Designing a minibinder against an OmpH family protein

The target is an OmpH family outer membrane protein from Rhodobacterales.

Target sequence: MRAFVRGVFIAATLSMTLPVAASAQDAATLRSPVLVVEPERLYRDSAFGQRISQDIAEQSAELARENRRIEAELEAEEKDLTEQRRTLEPAAFRELADAFDEKVRELRREQENKARAIIRQRETGLQEFLTAAAPVLEQMMQEAGAVVVLERQTVFLSLSAIDITEAALERINQEIGDGSAAPEE

Starting minibinder: MSSSRDRFDEILAAAERLLDRYEGSGQSDAAIVRRIWDELIPRAEDVEDLEDIEAAVELVWQALRR

Here is the predicted structure of the unmutated complex.
Amino acid sequence: MRAFVRGVFIAATLSMTLPVAASAQDAATLRSPVLVVEPERLYRDSAFGQRISQDIAEQSAELARENRRIEAELEAEEKDLTEQRRTLEPAAFRELADAFDEKVRELRREQENKARAIIRQRETGLQEFLTAAAPVLEQMMQEAGAVVVLERQTVFLSLSAIDITEAALERINQEIGDGSAAPEE
Amino acid sequence: MSSSRDRFDEILAAAERLLDRYEGSGQSDAAIVRRIWDELIPRAEDVEDLEDIEAAVELVWQALRR
């Protein structure tokens, strides 16, 4: 949960005082061969990106709860095993101790796999978003007569009129929502 | 940026500091190791960090089971 928890990504209060600006009329009047977008801002502020962040936070919290439970269980079991050492034959104790150590390794491996899955989801979240949003951006390009959409940070200078980040965010939210819709058939 | 060995040394040092903190707690060795793991995992930035945490925790476990 490291980078996401530390992210001071205040849910961007991108001014949504633009119900008029959200009209299809305004989007239909933009004409430009080049458009500009901020893809990470688009991801971060979208319902899709916020769903990914929440999924990661929920999985991380569940993993932490599970780890605390495992900690308590292993504490009790190891203390019981230590008490039994006083009364068991050496070979019988060794067998139980070996089984306990294997259990510890197995539980660690299982939890490590869960942590790895969470990290992979964080690493791939932007790419998954851009793949899902691509048809929407392509449609906006066609409507504007554009042949290319550039990332804003790669552009030296541009007029704000061709920056479609806000309009794209609104349309992407309308068309793909948080991306959790029923699976396609 | 820093080499993967430098990153591992940072993670191992963090694990050792946590071990020092918890050795006097009365908890069993297995519980201490689980707690160290749980505290380090949020610091992982990528899969390589996770692998370094796994290695560091194993070293702590081996030290406790000596």

Every structure and every effect on binding described here comes from computation, with nothing measured in an experiment.

Q: Round 1 makes the substitutions E51S and V57L in the binder's third helix. What happens?

A: Predicted affinity decreases sharply, and the starting design remains the incumbent. Binder Glu51 has no steady target contact, and Val57 only grazes target Arg108. The variant cannot be placed reliably on the target. Serine may weaken the helix or leucine may crowd its neighbours, but the effects cannot be separated.

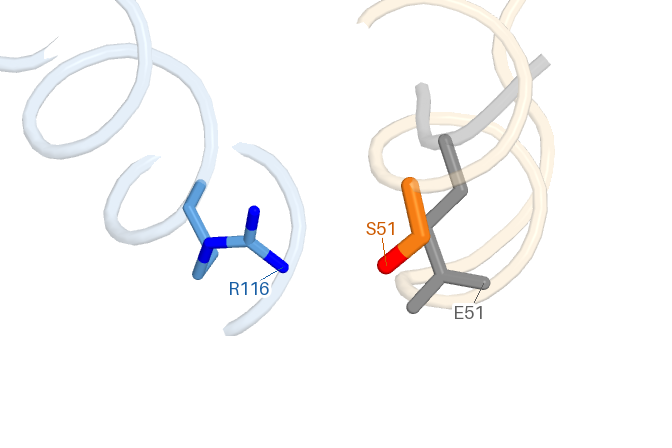
E51S near target Arg116, with the old side chain in gray, the new one in orange and the target's residue in blue. Only one of the repeated predictions is pictured each time, with dashes for its possible hydrogen bonds; only those that persist from model to model count as bonds in the text.

Q: How do V33F, in the second helix, and E45Q, in the following loop, fare in round 2?

A: The pair scores far below the incumbent and is dropped. Binder Val33 just brushes target Arg108, and Glu45 lies at the edge of target Arg122. With an aromatic ring added and a negative charge removed, no dependable binding mode emerges. Either change could be responsible.

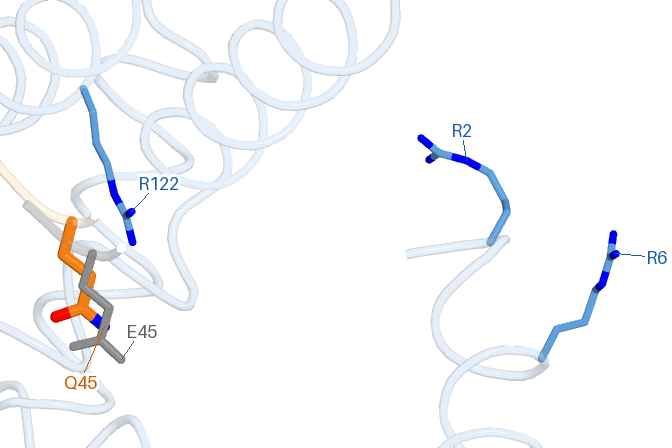
E45Q with target Arg2, Arg6 and Arg122.

Q: What does V33I do alone in round 3?

A: It is predicted to impair binding severely and is discarded. Isoleucine is only a methylene larger than valine, yet the model no longer settles on a pose. The slight contact with target Arg108 does not explain this. Together with the phenylalanine result, it suggests little spare room at binder position 33.

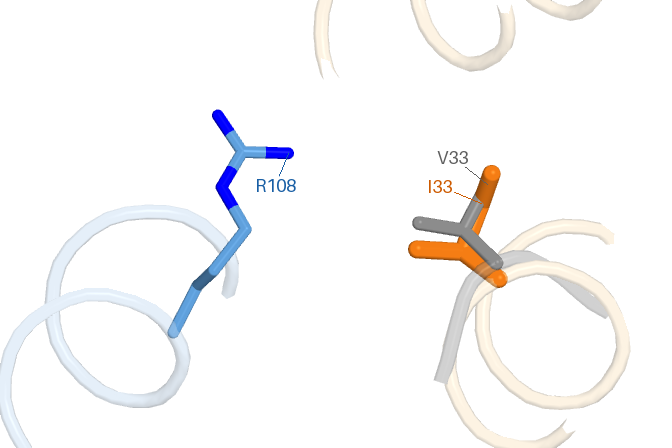
V33I laid onto the earlier design's pose, beside target Arg108.

Q: Round 4 combines V47R and V57W in the third helix. How do they compare with the incumbent?

A: They score far below it, and neither is kept. The backbone of binder Val47 hydrogen-bonds to target Glu123, while the variant has no trustworthy pose. Both variants that enlarge binder Val57 have now fared badly, though each carries another substitution that could be the cause.

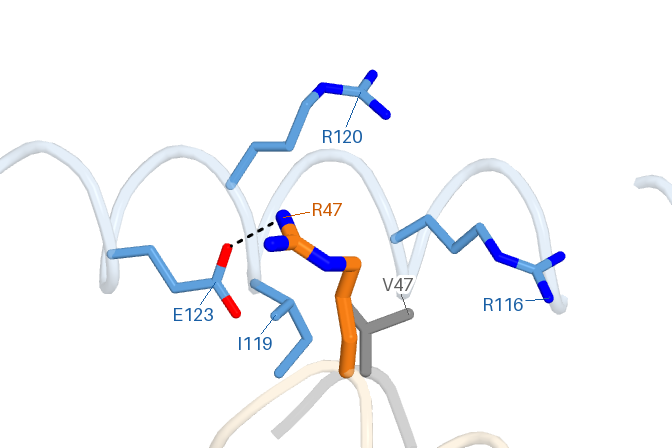
V47R with target Arg116, Ile119, Arg120 and Glu123.

Q: What comes of R35L and L50A in round 5?

A: Predicted affinity decreases, so the starting design stays. Binder Arg35 rests against target Glu71, and Leu50 nestles among target Ala115, Arg116 and Ile119. The variant's placement is uncertain. Alanine would leave much of that greasy patch uncovered, and leucine at 35 removes a positive charge beside an acid, so both are plausible culprits.

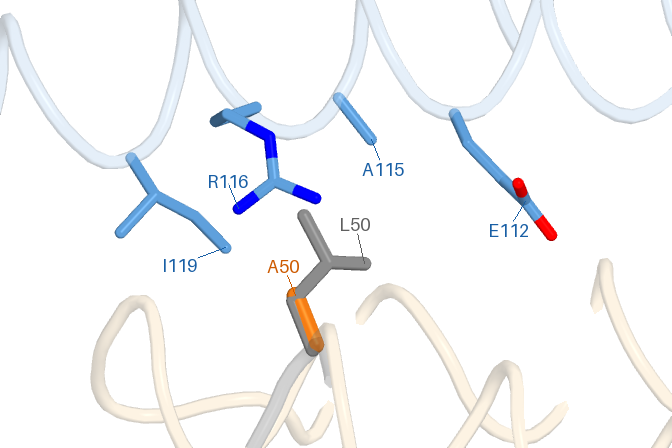
L50A laid onto the earlier design's pose, with target Glu112, Ala115, Arg116 and Ile119.

Q: Round 6 brings Q27Y, in the loop before the second helix, and R43G, at that helix's far end. What is the result?

A: Predicted affinity increases greatly, and this design becomes the incumbent. Binder Gln27 hydrogen-bonds to target Glu71 and lies against Glu75, whereas its tyrosine replacement only skims both. Position 43 makes no steady contact as arginine or glycine.

Elsewhere, binder Arg35 gains a salt bridge with target Glu71, perhaps because the glutamine no longer occupies that acid. Glycine might also ease the turn out of the helix. Neither substitution can be credited alone.

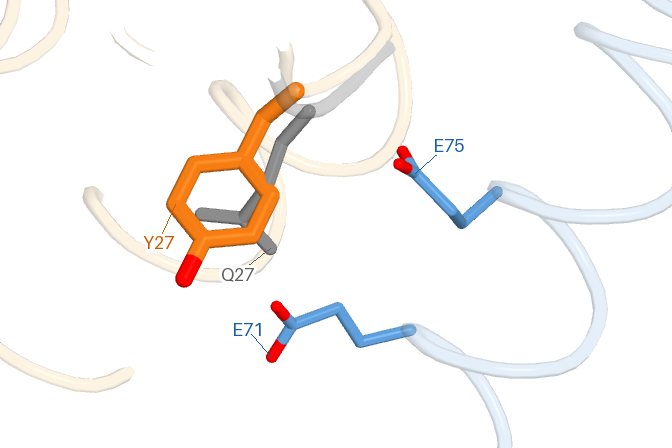
Q27Y with target Glu71 and Glu75.

Q: In round 7, what does V47R do by itself on the new incumbent?

A: It scores far below the incumbent and is set aside, again without a reliable pose. This time the loss belongs to arginine. The hydrogen bond from binder position 47 to target Glu123 uses the backbone, so it needs no charged side chain. A long, positive one may instead be repelled by nearby target Arg116.

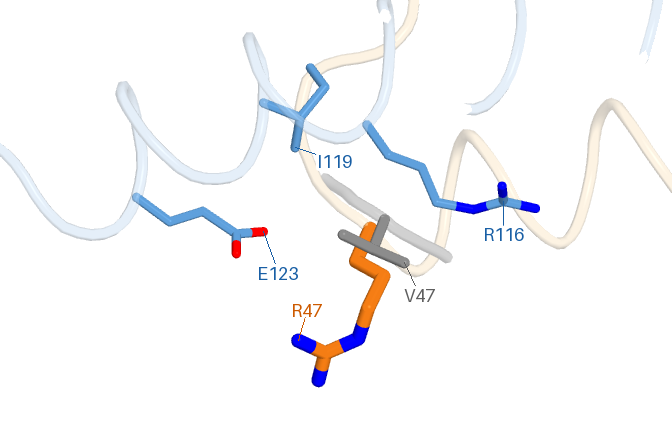
V47R with target Arg116, Ile119 and Glu123.

Q: Round 8 pairs Y27W with A30E, near the start of the second helix. How does that go?

A: The pair is predicted to impair binding heavily and is not retained. Binder Tyr27 has only marginal contacts, but Ala30 tucks against target Leu74 and Phe100 while its backbone hydrogen-bonds to Glu78. The model finds no convincing placement for the variant. Glutamate would push a charge into a hydrophobic spot beside another acid, making it the likelier cause, though tryptophan is not tested separately.

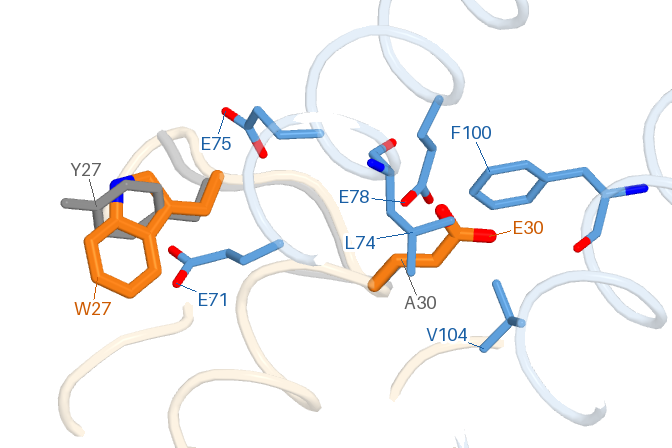
A30E and Y27W laid onto the earlier design's pose, with target Glu71, Leu74, Glu75, Glu78, Phe100 and Val104.

Q: What is the effect of R34F, in the middle of the second helix, in round 9?

A: It is predicted to improve binding and joins Q27Y and R43G in the incumbent. Binder Arg34 hydrogen-bonds to target Asn67 and leans on Glu71 and Leu74. Phenylalanine instead settles among target Asn67, Ile70, Leu107, Arg108 and Gln111. Isoleucine, leucine and the carbon stems of the polar residues probably suit a nonpolar ring better than a charge.

Binder Asp38 now supplies a hydrogen bond to target Asn67, and binder Ala30 also reaches target Val104.

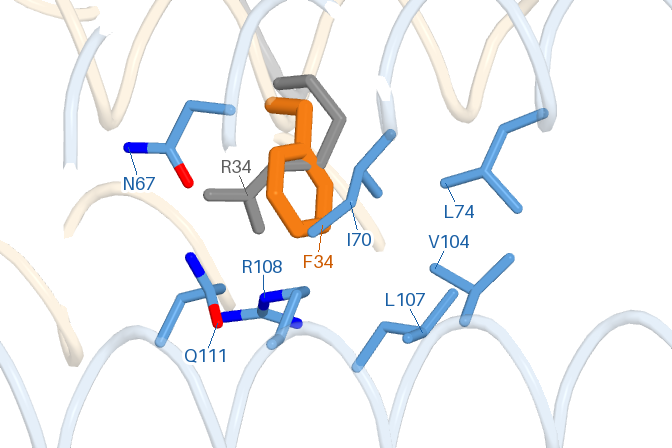
R34F with target Asn67, Ile70, Leu74, Val104, Leu107, Arg108 and Gln111.

Q: Round 10 tries F34Y with E58M, in the third helix. Where does that land?

A: Far below the incumbent, which carries on unchanged. The binder adopts a different pose, with Tyr34 against target Gln54 and Ala57, away from the phenylalanine's pocket. Binder Met58 has no steady contact to replace the glutamate's salt bridge with target Arg108. The pocket may not accommodate a hydroxyl, but the paired substitution leaves that unproven.

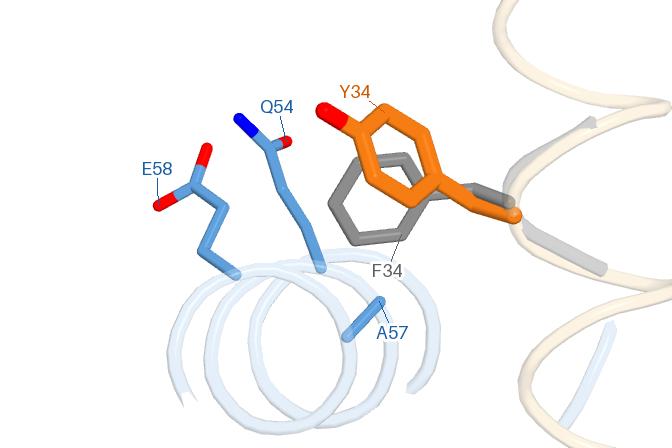
F34Y, with the old binder laid onto the new pose and target Gln54, Ala57 and Glu58 drawn.

Q: What follows from D29W and E58R in round 11?

A: Predicted affinity is essentially unchanged, and the incumbent stays. Binder Asp29 makes a backbone hydrogen bond to target Glu78 but also puts like charges close together. Binder Glu58 pairs with target Arg108. Neither replacement keeps a steady contact, while binder Tyr27 settles on target Glu75 and Ala30 meets target Asp101. Relief from repulsion may offset the lost bonds, or those bonds may matter little.

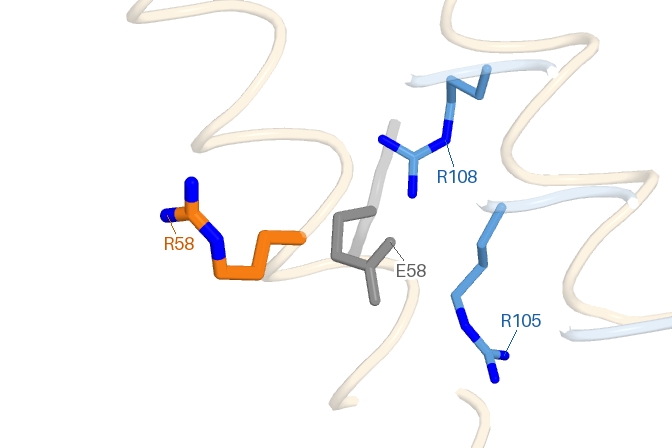
E58R with target Arg105 and Arg108.

Q: Round 12 makes R65K, near the binder's C-terminus. What does it do?

A: It scores about level with the incumbent and is not adopted. Binder Arg65 forms salt bridges with target Glu78 and Asp101. Lysine keeps the charge but holds neither partner steadily. Binder Ser28 also trades its hydrogen bonds to target Glu75 for a backbone bond to Glu78. The end of the helix seems to contribute less than its salt bridges suggest.

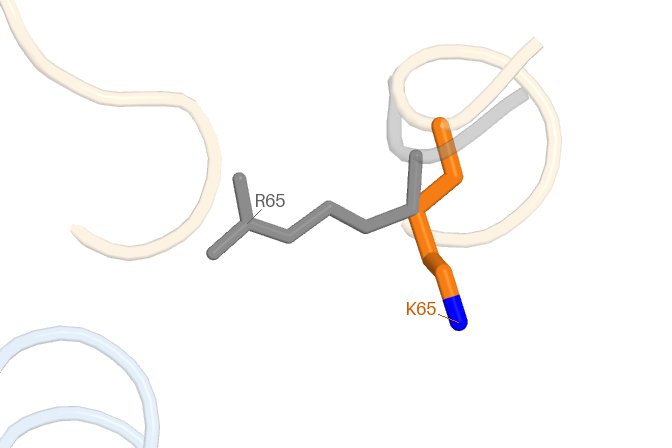
R65K, with the old binder laid onto the new pose and no target residue close enough to draw.

Q: How does E58Q perform in round 13?

A: Predicted affinity holds steady, so the glutamate stays. The similarly sized but neutral glutamine gives up the salt bridge to target Arg108, while binder Ser28 gains contact with target Phe100 and Phe34 with target Glu71. That bridge appears dispensable, which points toward tyrosine as the cause of the loss in round 10, although methionine is never tried alone.

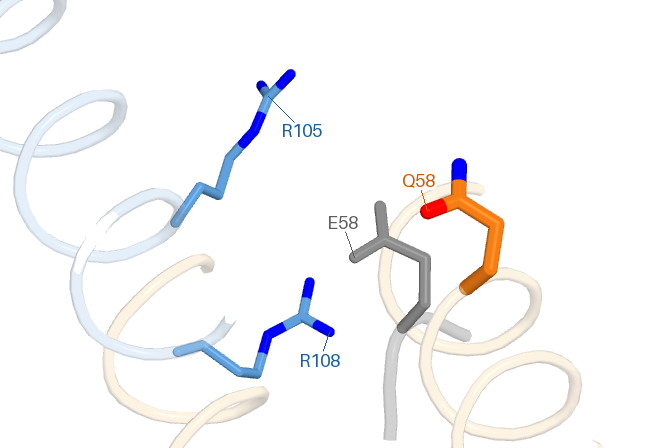
E58Q with target Arg105 and Arg108.

Q: And R65M in round 14?

A: It scores much the same as the incumbent and is passed over. Methionine is long but uncharged, and it loses the links to target Glu78 and Asp101 without finding another steady partner. Taken with the lysine result, this suggests that binder position 65 needs neither the bridges nor a positive charge.

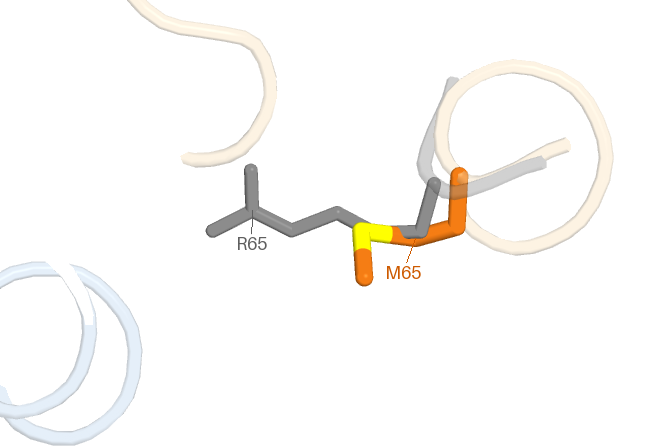
R65M, with the old binder laid onto the new pose and no target residue near enough to show.

Q: What does D38E, in the second helix, change in round 15?

A: Predicted affinity hardly moves, and the incumbent stands. The longer acid still touches target Asn67, but loses the hydrogen bond and approaches the like-charged target Glu71. Binder Ser28 shifts toward target Phe100 and Asp101, possibly compensating. However, its bonds to target Glu75 vanish in every variant since round 11, so its movement may simply reflect a loosely held loop.

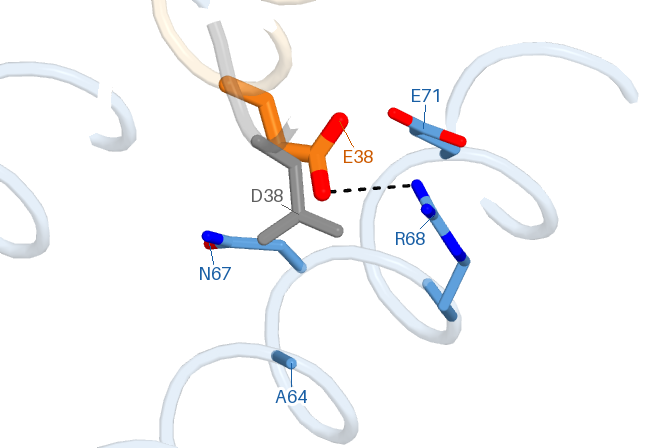
D38E with target Ala64, Asn67, Arg68 and Glu71.

The best design overall is the one from round 9, carrying Q27Y, R34F and R43G. It scores far above the starting design, and its interface is predicted with confidence.

Final minibinder: MSSSRDRFDEILAAAERLLDRYEGSGYSDAAIVFRIWDELIPGAEDVEDLEDIEAAVELVWQALRR

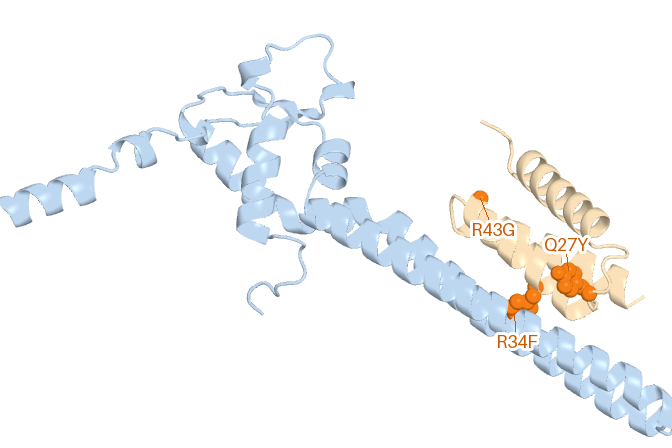
The whole final complex, with the target in pale blue, the binder in pale orange and side chains that differ from the start as orange spheres.

So what does this target want? The predictions favor close, largely nonpolar packing from the binder's second and third helices. The clearest preference is phenylalanine at 34, against target Ile70 and Leu107. Small Ala30 fits against target Leu74, Phe100 and Val104, and Leu50 covers target Ala115 and Ile119, though both were changed only in pairs. Binder Trp37, on target Gln111 and Ala115, and Trp61, on target Val104, add broad contacts but were never varied.

Around this core, the predictions favor Tyr27 and Gly43 together, with binder Arg35 paired to target Glu71. The salt bridges from binder positions 58 and 65 look optional, and either acid serves at 38. The clearest things to avoid are enlarging binder Val33 and placing arginine at 47. On evidence from paired substitutions only, the predictions also discourage glutamate at 30, tyrosine at 34, alanine at 50 and added bulk at 57.